Designing a minibinder against a peptidylprolyl isomerase

The site on this peptidylprolyl isomerase posed a problem of mixed chemistry. Its helices placed hydrophobic side chains among aspartates and glutamates, next to a proline-rich loop. Covering nonpolar surface generally helps proteins associate, but burying a carboxylate without a polar partner is costly. All structures and binding changes described here were predicted by computation, and none was observed experimentally.

Target sequence, possibly one domain of the protein: MSCGVALAVSLLLSDPNVALAAAQPPPPAAAPISVASEPLFADIVARSGALKIVVQGWIDAGLMNQADFAAGPVFTGFKAQAAELAASDLQGHLILKERGTDGDLKCILRGISEDMPKKVAAIEAAATPAERRVAMDELAYLLNDNVEVITAPPQPEV

Starting minibinder, 71 residues: LEELRRRLEEMQEHVPPYMVSFRYKQALSLLARLRRKLEEGGEEEEEEIRELIEEAEAFIDYLKEEMKKQQ

Modelled complex:
């Protein structure tokens, strides 16, 4: 129950960490615990960014208009890479869970890990170009979220 | 200004349950930037900035409701 309940409880309890951070002069950007330089998380960022560019390339090339796109070798190869990325997201979740860190990130990575094969499957299941475009868009957003949650956590501005 | 508008639009496009908390923090940060820009901006941008502030506040309200559902 850690991800669902812990996420909601942390947000609703008072935001004491947000209030505390707002009351202190901000130290350098490294003051929040960041995993972006660790090899696993840096690899997730690099691979997720690359796959996002691939999906955007499909959209730009109009490949959602090909009814058999998901049967082809381009998509089949991508699906394997997305599955490997989802496994890395789950590994990141497990590492952060073991560390006991009190952040959103461990729950987000589990959620992305579970959603990624579903978004890929939605492209396979799409019956129309419009449905396939929506599925491609949603996958690109998910891949982008995977990058941003590691590299660009929000900072309050003073 | 166009960059802040683009980011607000992107934040709203895909909000799965596990991203709600992250989006809430992003939206609060963007709202603070919009409010600062309103104080610094000229009269010509004021109406557009106010429209974006209203949109950000509505999105924040939506995210608060989503967080309540997760309790």
């Amino acid at each position: 129950m850690s991800c669902g309940v812990a996420l909601a409880v942390s947000l609703l309890l008072s935001d004491p960490n947000v209030a505390l951070a707002a009351a202190q002069p901000p130290p350098p950007a490294a003051a929040p615990i960041s995993v972006a330089s660790e090899p696993l998380f840096a690899d997730i960022v690099a691979r997720s960014g690359a796959l996002k560019i691939v999906v955007q390339g499909w959209i730009d090339a109009g490949l959602m208009n090909q009814a058999d796109f998901a049967a082809g070798p381009v998509f089949t190869g991508f699906k394997a890479q997305a599955a490997e990325l989802a496994a890395s997201d789950l590994q990141g979740h497990l590492i952060l869970k073991e560390r006991g860190t009190d952040g959103d990130l461990k729950c987000i990575l589990r959620g992305i890990s579970e959603d990624m094969p579903k978004k890929v499957a939605a492209i396979e299941a799409a019956a129309t170009p419009a449905e396939r475009r929506v599925a491609m868009d949603e996958l690109a957003y998910l891949l982008n979220d995977n990058v941003e949650v590691i590299t660009a956590p929000p900072q309050p501005e003073v | 200004l166009e960059e802040l508008r683009r980011r607000l639009e992107e934040m709203q496009e895909h909000v799965p349950p596990y991203m709600v908390s992250f989006r809430y923090k992003q939206a609060l940060s963007l709202l603070a930037r919009l409010r600062r820009k309103l104080e610094e901006g000229g009269e010509e941008e004021e109406e557009e900035i106010r429209e974006l502030i209203e949109e950000a506040e509505a999105f924040i309200d939506y995210l608060k409701e989503e967080m309540k559902k997760q309790q």

The starting binder engaged mainly through helix 2. Its Y18 lay against target I108, G111, I112 and D115, while its M19 and F22 covered target I108 and V149. Binder S21, R23, K25 and Q26 paired with the surrounding acids. Each variant was built on the running best and compared with it. Substitutions always refer to the binder, and residues numbered above 71 always belong to the target.

1. F22W/R23H/Q71L scored below the starting design. In helix 2, W22 kept most of the phenylalanine's contacts but traded target P153 for E148, and H23 lost the salt bridge to target D145. The pose shifted, binder Q26 moved its hydrogen bond from E148 to the A152 backbone, and the terminal L71 met target A8 and L11. Histidine is shorter than arginine and mostly neutral, so the missing charge pair was a plausible cost.

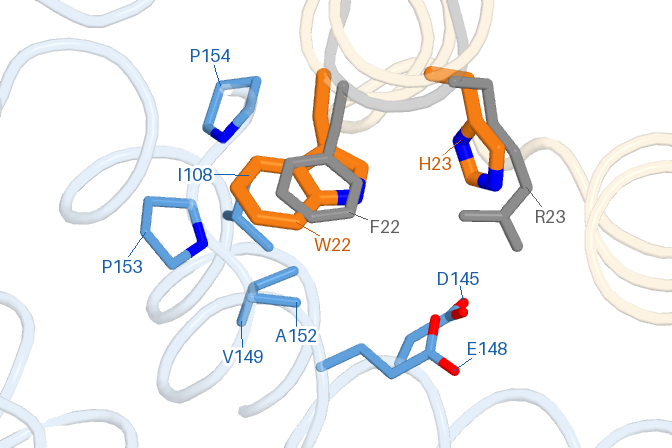
F22W and R23H near target I108, D145, V149 and P154, with old side chains in gray, new ones in orange and target residues in blue. In every panel, a dashed line is a polar contact in that particular model; the text follows the consensus of the predictions, so the two can differ.

2. E13V/H14R/Y18N was computed to be strongly unfavorable, and the binder could not be placed reliably. Previously, E13 in helix 1 and H14 in the following loop had rested on target Y141, and Y18 had hydrogen-bonded to target D115. Asparagine probably could not cover the surface around G111, where the absence of a side chain leaves room for a ring.

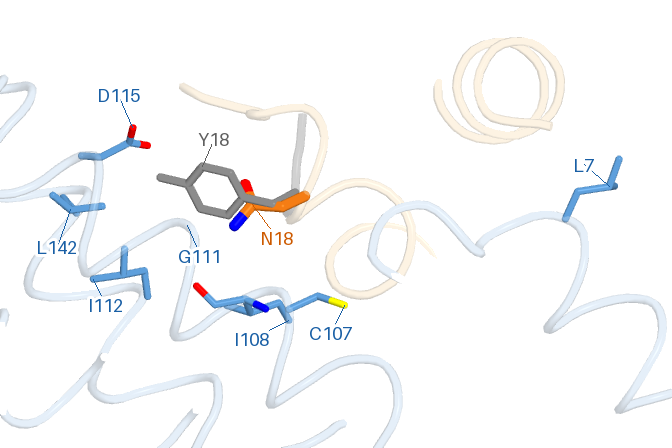
Y18N with target I108, G111, I112 and D115.

3. For E13D/F22Y/Q71R, the predicted effect was negative. D13 still touched target Y141, and position 71 stayed free. In a shifted pose, Y22 hydrogen-bonded to the backbone of target E148 and A152 but lost contact with P153. The new bonds may not have repaid the cost of desolvating a hydroxyl and moving the ring.

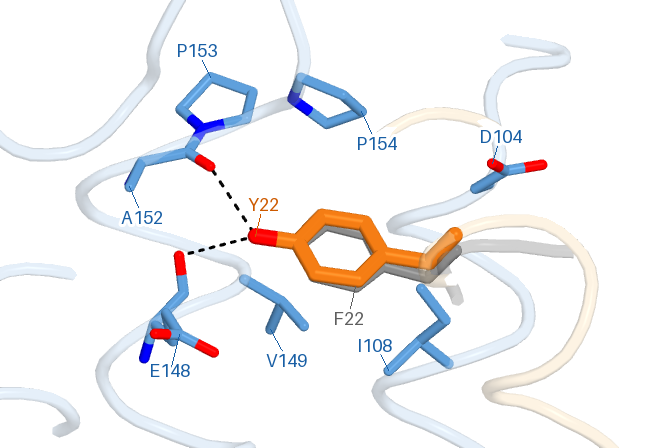
F22Y among target I108, E148, V149, A152, P153 and P154.

4. With L4M/S21H/E44G, the modelled interface improved, and this variant became the running best. H21 in helix 2 preserved the serine's hydrogen bond to target D104 and also reached target L12. The pose shifted, bringing binder H14 against target E138. Positions 4 and 44 had no lasting target contact before or after, so the added packing from histidine was the likeliest contributor, although it was not tested alone.

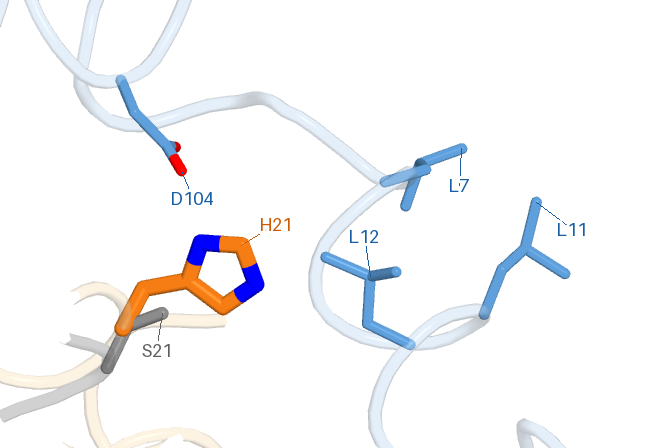
S21H beside target L7, L11, L12 and D104.

5. F22L/R33Q/Q71M was predicted to diminish binding sharply, and no dependable complex emerged. R33 and Q71 had only grazed the target, whereas F22 had spanned I108 and V149 on the target's helices and P153 and P154 on its loop. Leucine is hydrophobic too, but it may have lacked the reach and flat face needed to join those surfaces.

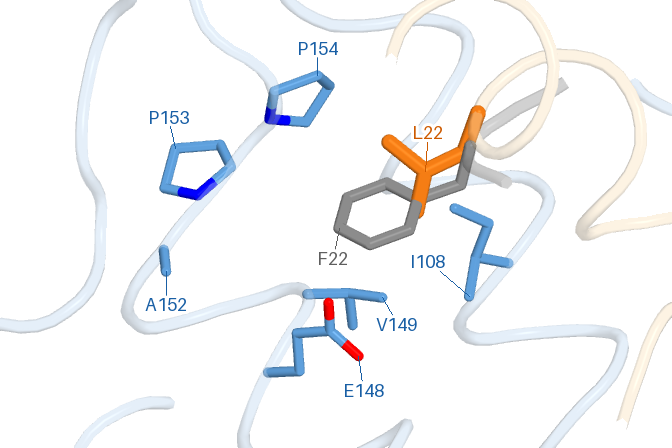
F22L with target I108, V149, P153 and P154.

6. Y18W/S29H/K68W scored below the running best. W18 lost the hydrogen bond to target D115 and the packing on I112, suggesting that the indole fitted less well than the phenol. Farther along helix 2, H29 replaced the serine's bond to target E157 with packing there and a bond to the Q155 backbone. Binder H14 also lost a hydrogen bond to target K119, while W68 in helix 3 stayed out of the interface.

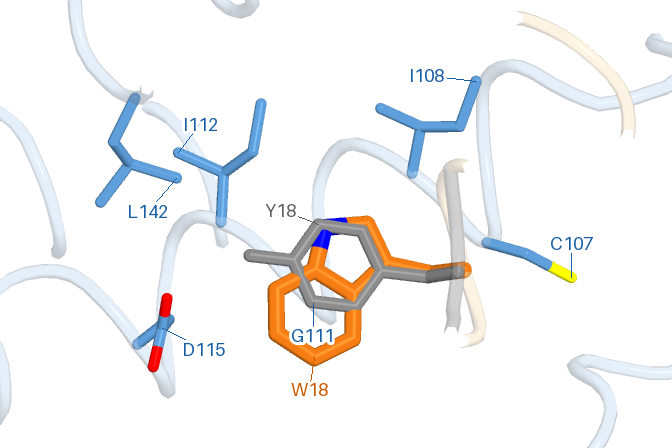
Y18W beside target I108, G111, I112 and D115.

7. The predicted effect of M19R/Y24F/R35Q was strongly negative, with no trustworthy binding geometry. Of these helix 2 residues, Y24 had just brushed target L12 and R35 had lacked a stable partner, but M19 had nestled against target I108, D145 and V149. Despite the nearby aspartate, arginine probably brought charge into a place better suited to a flexible nonpolar chain.

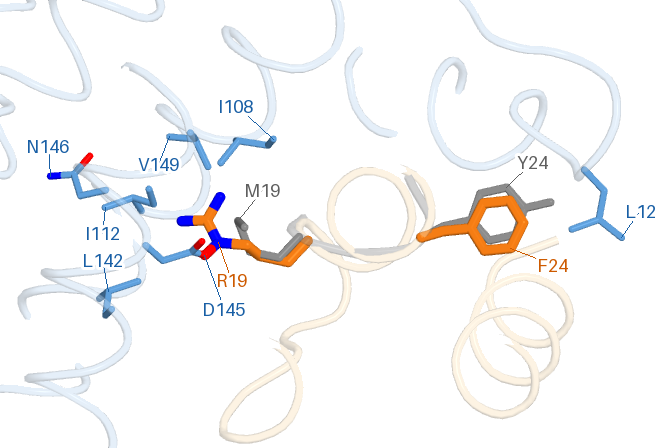
M19R and Y24F with target L12, I108, D145 and V149.

8. With R7E/R23E/R35P, the modelled interface deteriorated. The charge reversals removed the salt bridges from binder R7 to target E148 and from binder R23 to target D145. The binder adopted a different pose, in which P35 met target T128, A130 and E131. Repulsion between acids could explain the move, and a proline within helix 2 may have added strain.

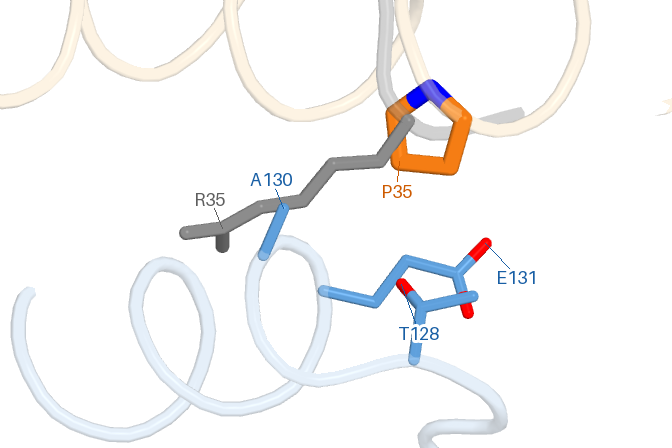
R35P near target T128, A130 and E131, with the old binder superimposed on the new pose.

9. R7K/S29V/K37R was computed to be favorable and was carried forward. K7 in helix 1 maintained the salt bridge to target E148, and position 37 remained unengaged. V29 gave up the serine's hydrogen bond to E157 for light contact along target P154 to E157. Binder F22 gained packing on E148, while H14 lost its contacts with K119 and E138. Valine may suit the proline-rich loop, but these mixed changes did not clearly explain the gain.

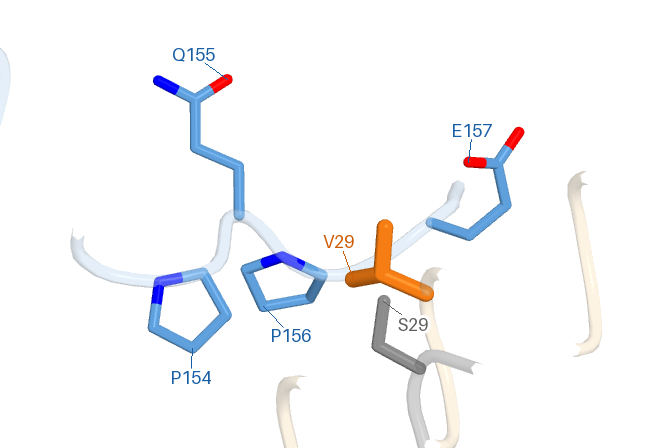
S29V alongside target P154, Q155, P156 and E157.

10. E13F/Y18F/Q26Y scored far below the running best. In a shifted pose, F13 lay against target D137, E138 and Y141, F18 added L142 to the tyrosine's packing partners, and Y26 stayed on P154. However, the hydrogen bonds from binder E13 to Y141, Y18 to D115 and Q26 to E148 all disappeared. Broader aromatic contact apparently did not compensate for depriving target carboxylates of their donors.

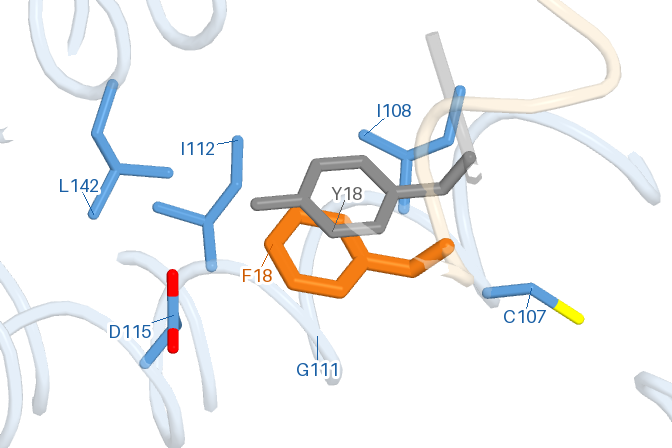
Y18F with target I108, I112, D115 and L142.

11. E13L/H21Y/F22D/A32E was computed to be highly unfavorable, leaving the binder's position uncertain. Binder E13 and H21 had hydrogen-bonded to target Y141 and D104, respectively, and A32 had made no regular contact. F22D was the most suspect substitution, since it put a carboxylate where a ring had covered hydrophobic residues beside target E148, but its effect could not be separated from the others.

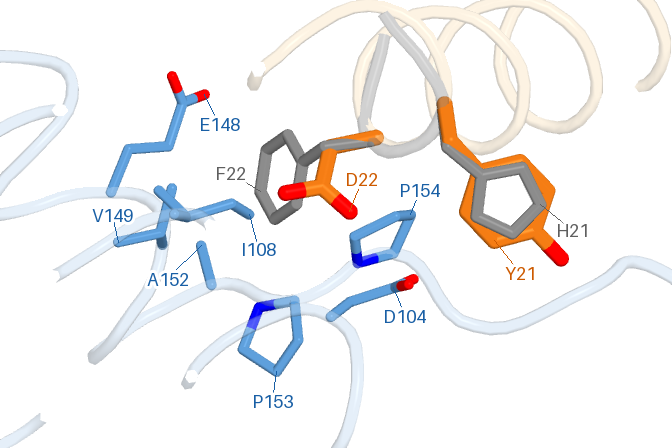
F22D and H21Y overlaid on the earlier design's pose, near target D104, I108, E148 and V149.

12. For Y18H/R23M/Q26F, the predicted effect was large and negative, and no pose could be assigned with confidence. The original side chains had paired with target D115, D145 and E148, respectively. Methionine and phenylalanine cannot reproduce such polar interactions, and histidine may have been too short to stand in for tyrosine.

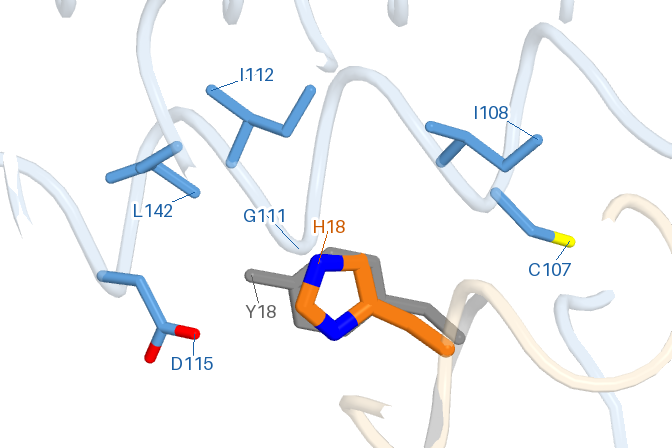
Y18H overlaid on the earlier design's pose, with target I108, G111, I112 and D115.

13. E13K/A56V/D61E was predicted to boost binding and became the running best. K13 still leaned on target Y141, though without the glutamate's hydrogen bond, and the shifted pose settled binder V29 onto target P156. Positions 56 and 61 in helix 3 remained outside the interface. Replacing an acid with a base may have helped near this acidic surface, although K13 formed no salt bridge.

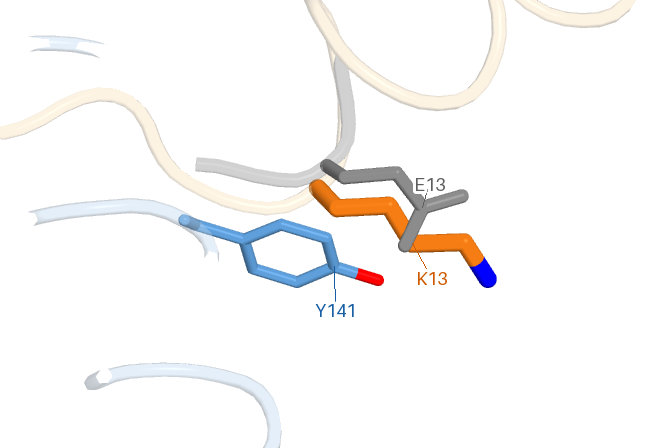
E13K next to target Y141.

14. E10M/V15N/V20T/K69R scored above the running best and replaced it. In helix 1, E10 had sat close to the like charge of target E148. M10 instead packed against target Y141, which binder K13 released as the pose shifted. Binder H14 gained packing and a hydrogen bond with E138, and H21 regained its bond to D104. The other substituted positions had no persistent target contact, so relief of repulsion and new nonpolar contact at position 10 offered a reasonable, unproven explanation.

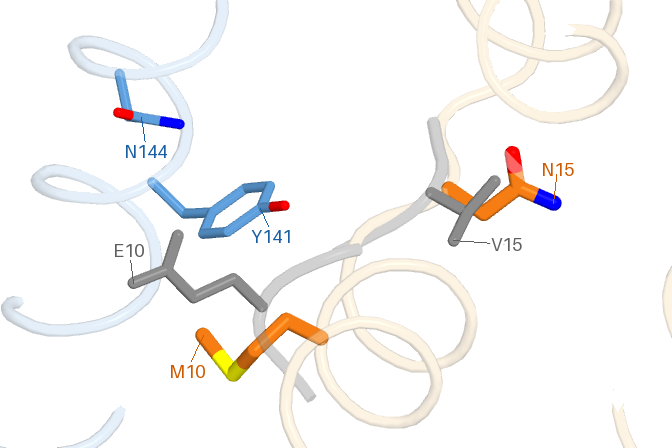
E10M and V15N with target Y141 and N144.

15. With Y18W/K25N/V29A, the modelled interface deteriorated greatly. W18 covered the tyrosine's patch and target L142 but again made no hydrogen bond to D115. N25 lost the lysine's salt bridge to target D104 and its contact with P156, and A29 no longer held P154 or P156. The shorter side chains probably loosened the grip on the loop, compounding the loss at position 18.

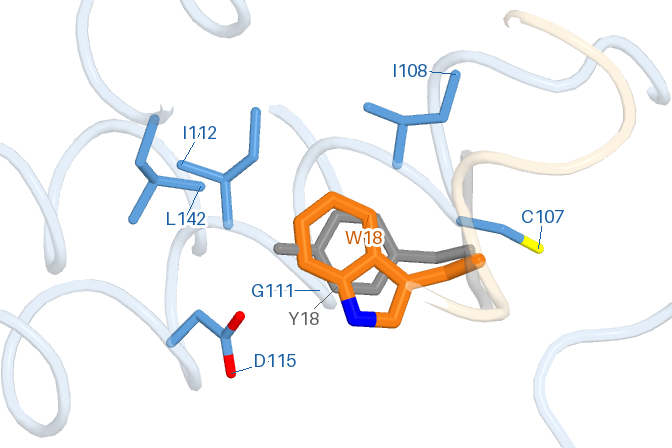
Y18W among target I108, G111, I112, D115 and L142.

16. Y18Q/R23Q/L28Y was predicted to diminish binding severely and gave no credible bound arrangement. Glutamine can donate hydrogen bonds, but it supplies neither the ring that Y18 had laid over target G111 nor the charge that R23 had offered target D145. L28 had rested on target P156, where tyrosine may have been too bulky.

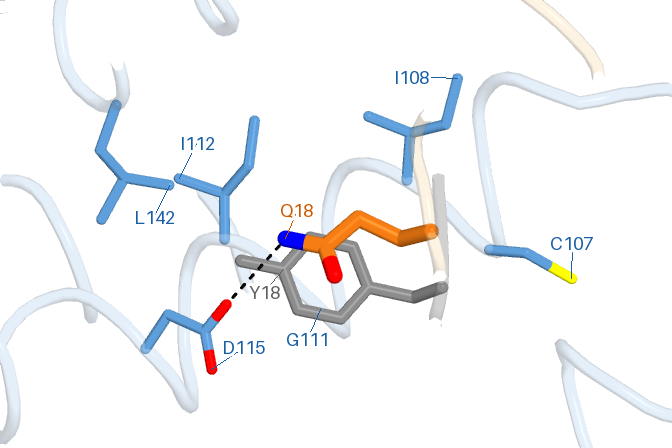
Y18Q with target I108, G111, I112 and D115.

The best design overall was variant 14, which scored far above the start and had a confidently predicted interface. It accumulated L4M/S21H/E44G, R7K/S29V/K37R, E13K/A56V/D61E and E10M/V15N/V20T/K69R.

Final sequence: LEEMRRKLEMMQKHNPPYMTHFRYKQALVLLARLRRRLEEGGEGEEEEIRELIEEVEAFIEYLKEEMKRQQ

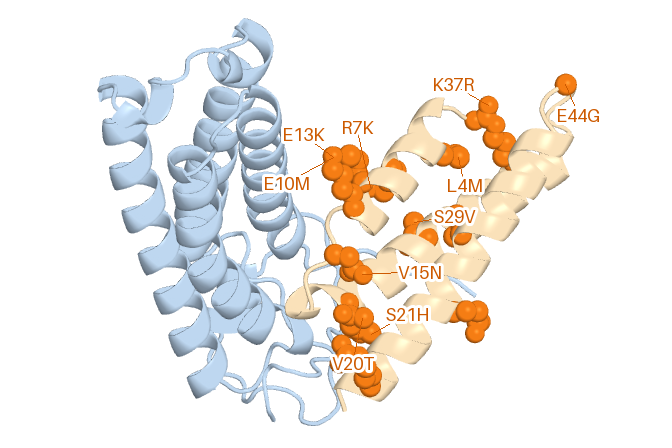
The final complex, with the target in pale blue, the binder in pale orange and side chains that differ from the start as orange spheres.

The predictions favored a binder whose helix 2 combined a hydrophobic center with partners for the target's acids. At the center, Y18 supplied a ring for target I108, G111 and I112 and a hydroxyl for D115, M19 a flexible nonpolar chain for I108 and V149, and F22 a plain aromatic ring reaching P153 and P154. Around it, the preferred design had positive R23 and K25 opposite target D145 and D104, hydrogen-bond donors H21 and Q26 opposite D104 and E148, and R36 paired with E157. At the edges, aliphatic L28 and V29 met the target's loop prolines, while M10 and H14 covered target Y141.

Because substitutions always came in groups, preferences at single positions remain inferences. The predictions disfavored every variant that replaced binder Y18, M19, F22 or R23, even with a similar residue. They also argued against charge in the hydrophobic center, acids facing the target's acids, and extra aromatic bulk obtained at the expense of hydrogen bonds to its carboxylates.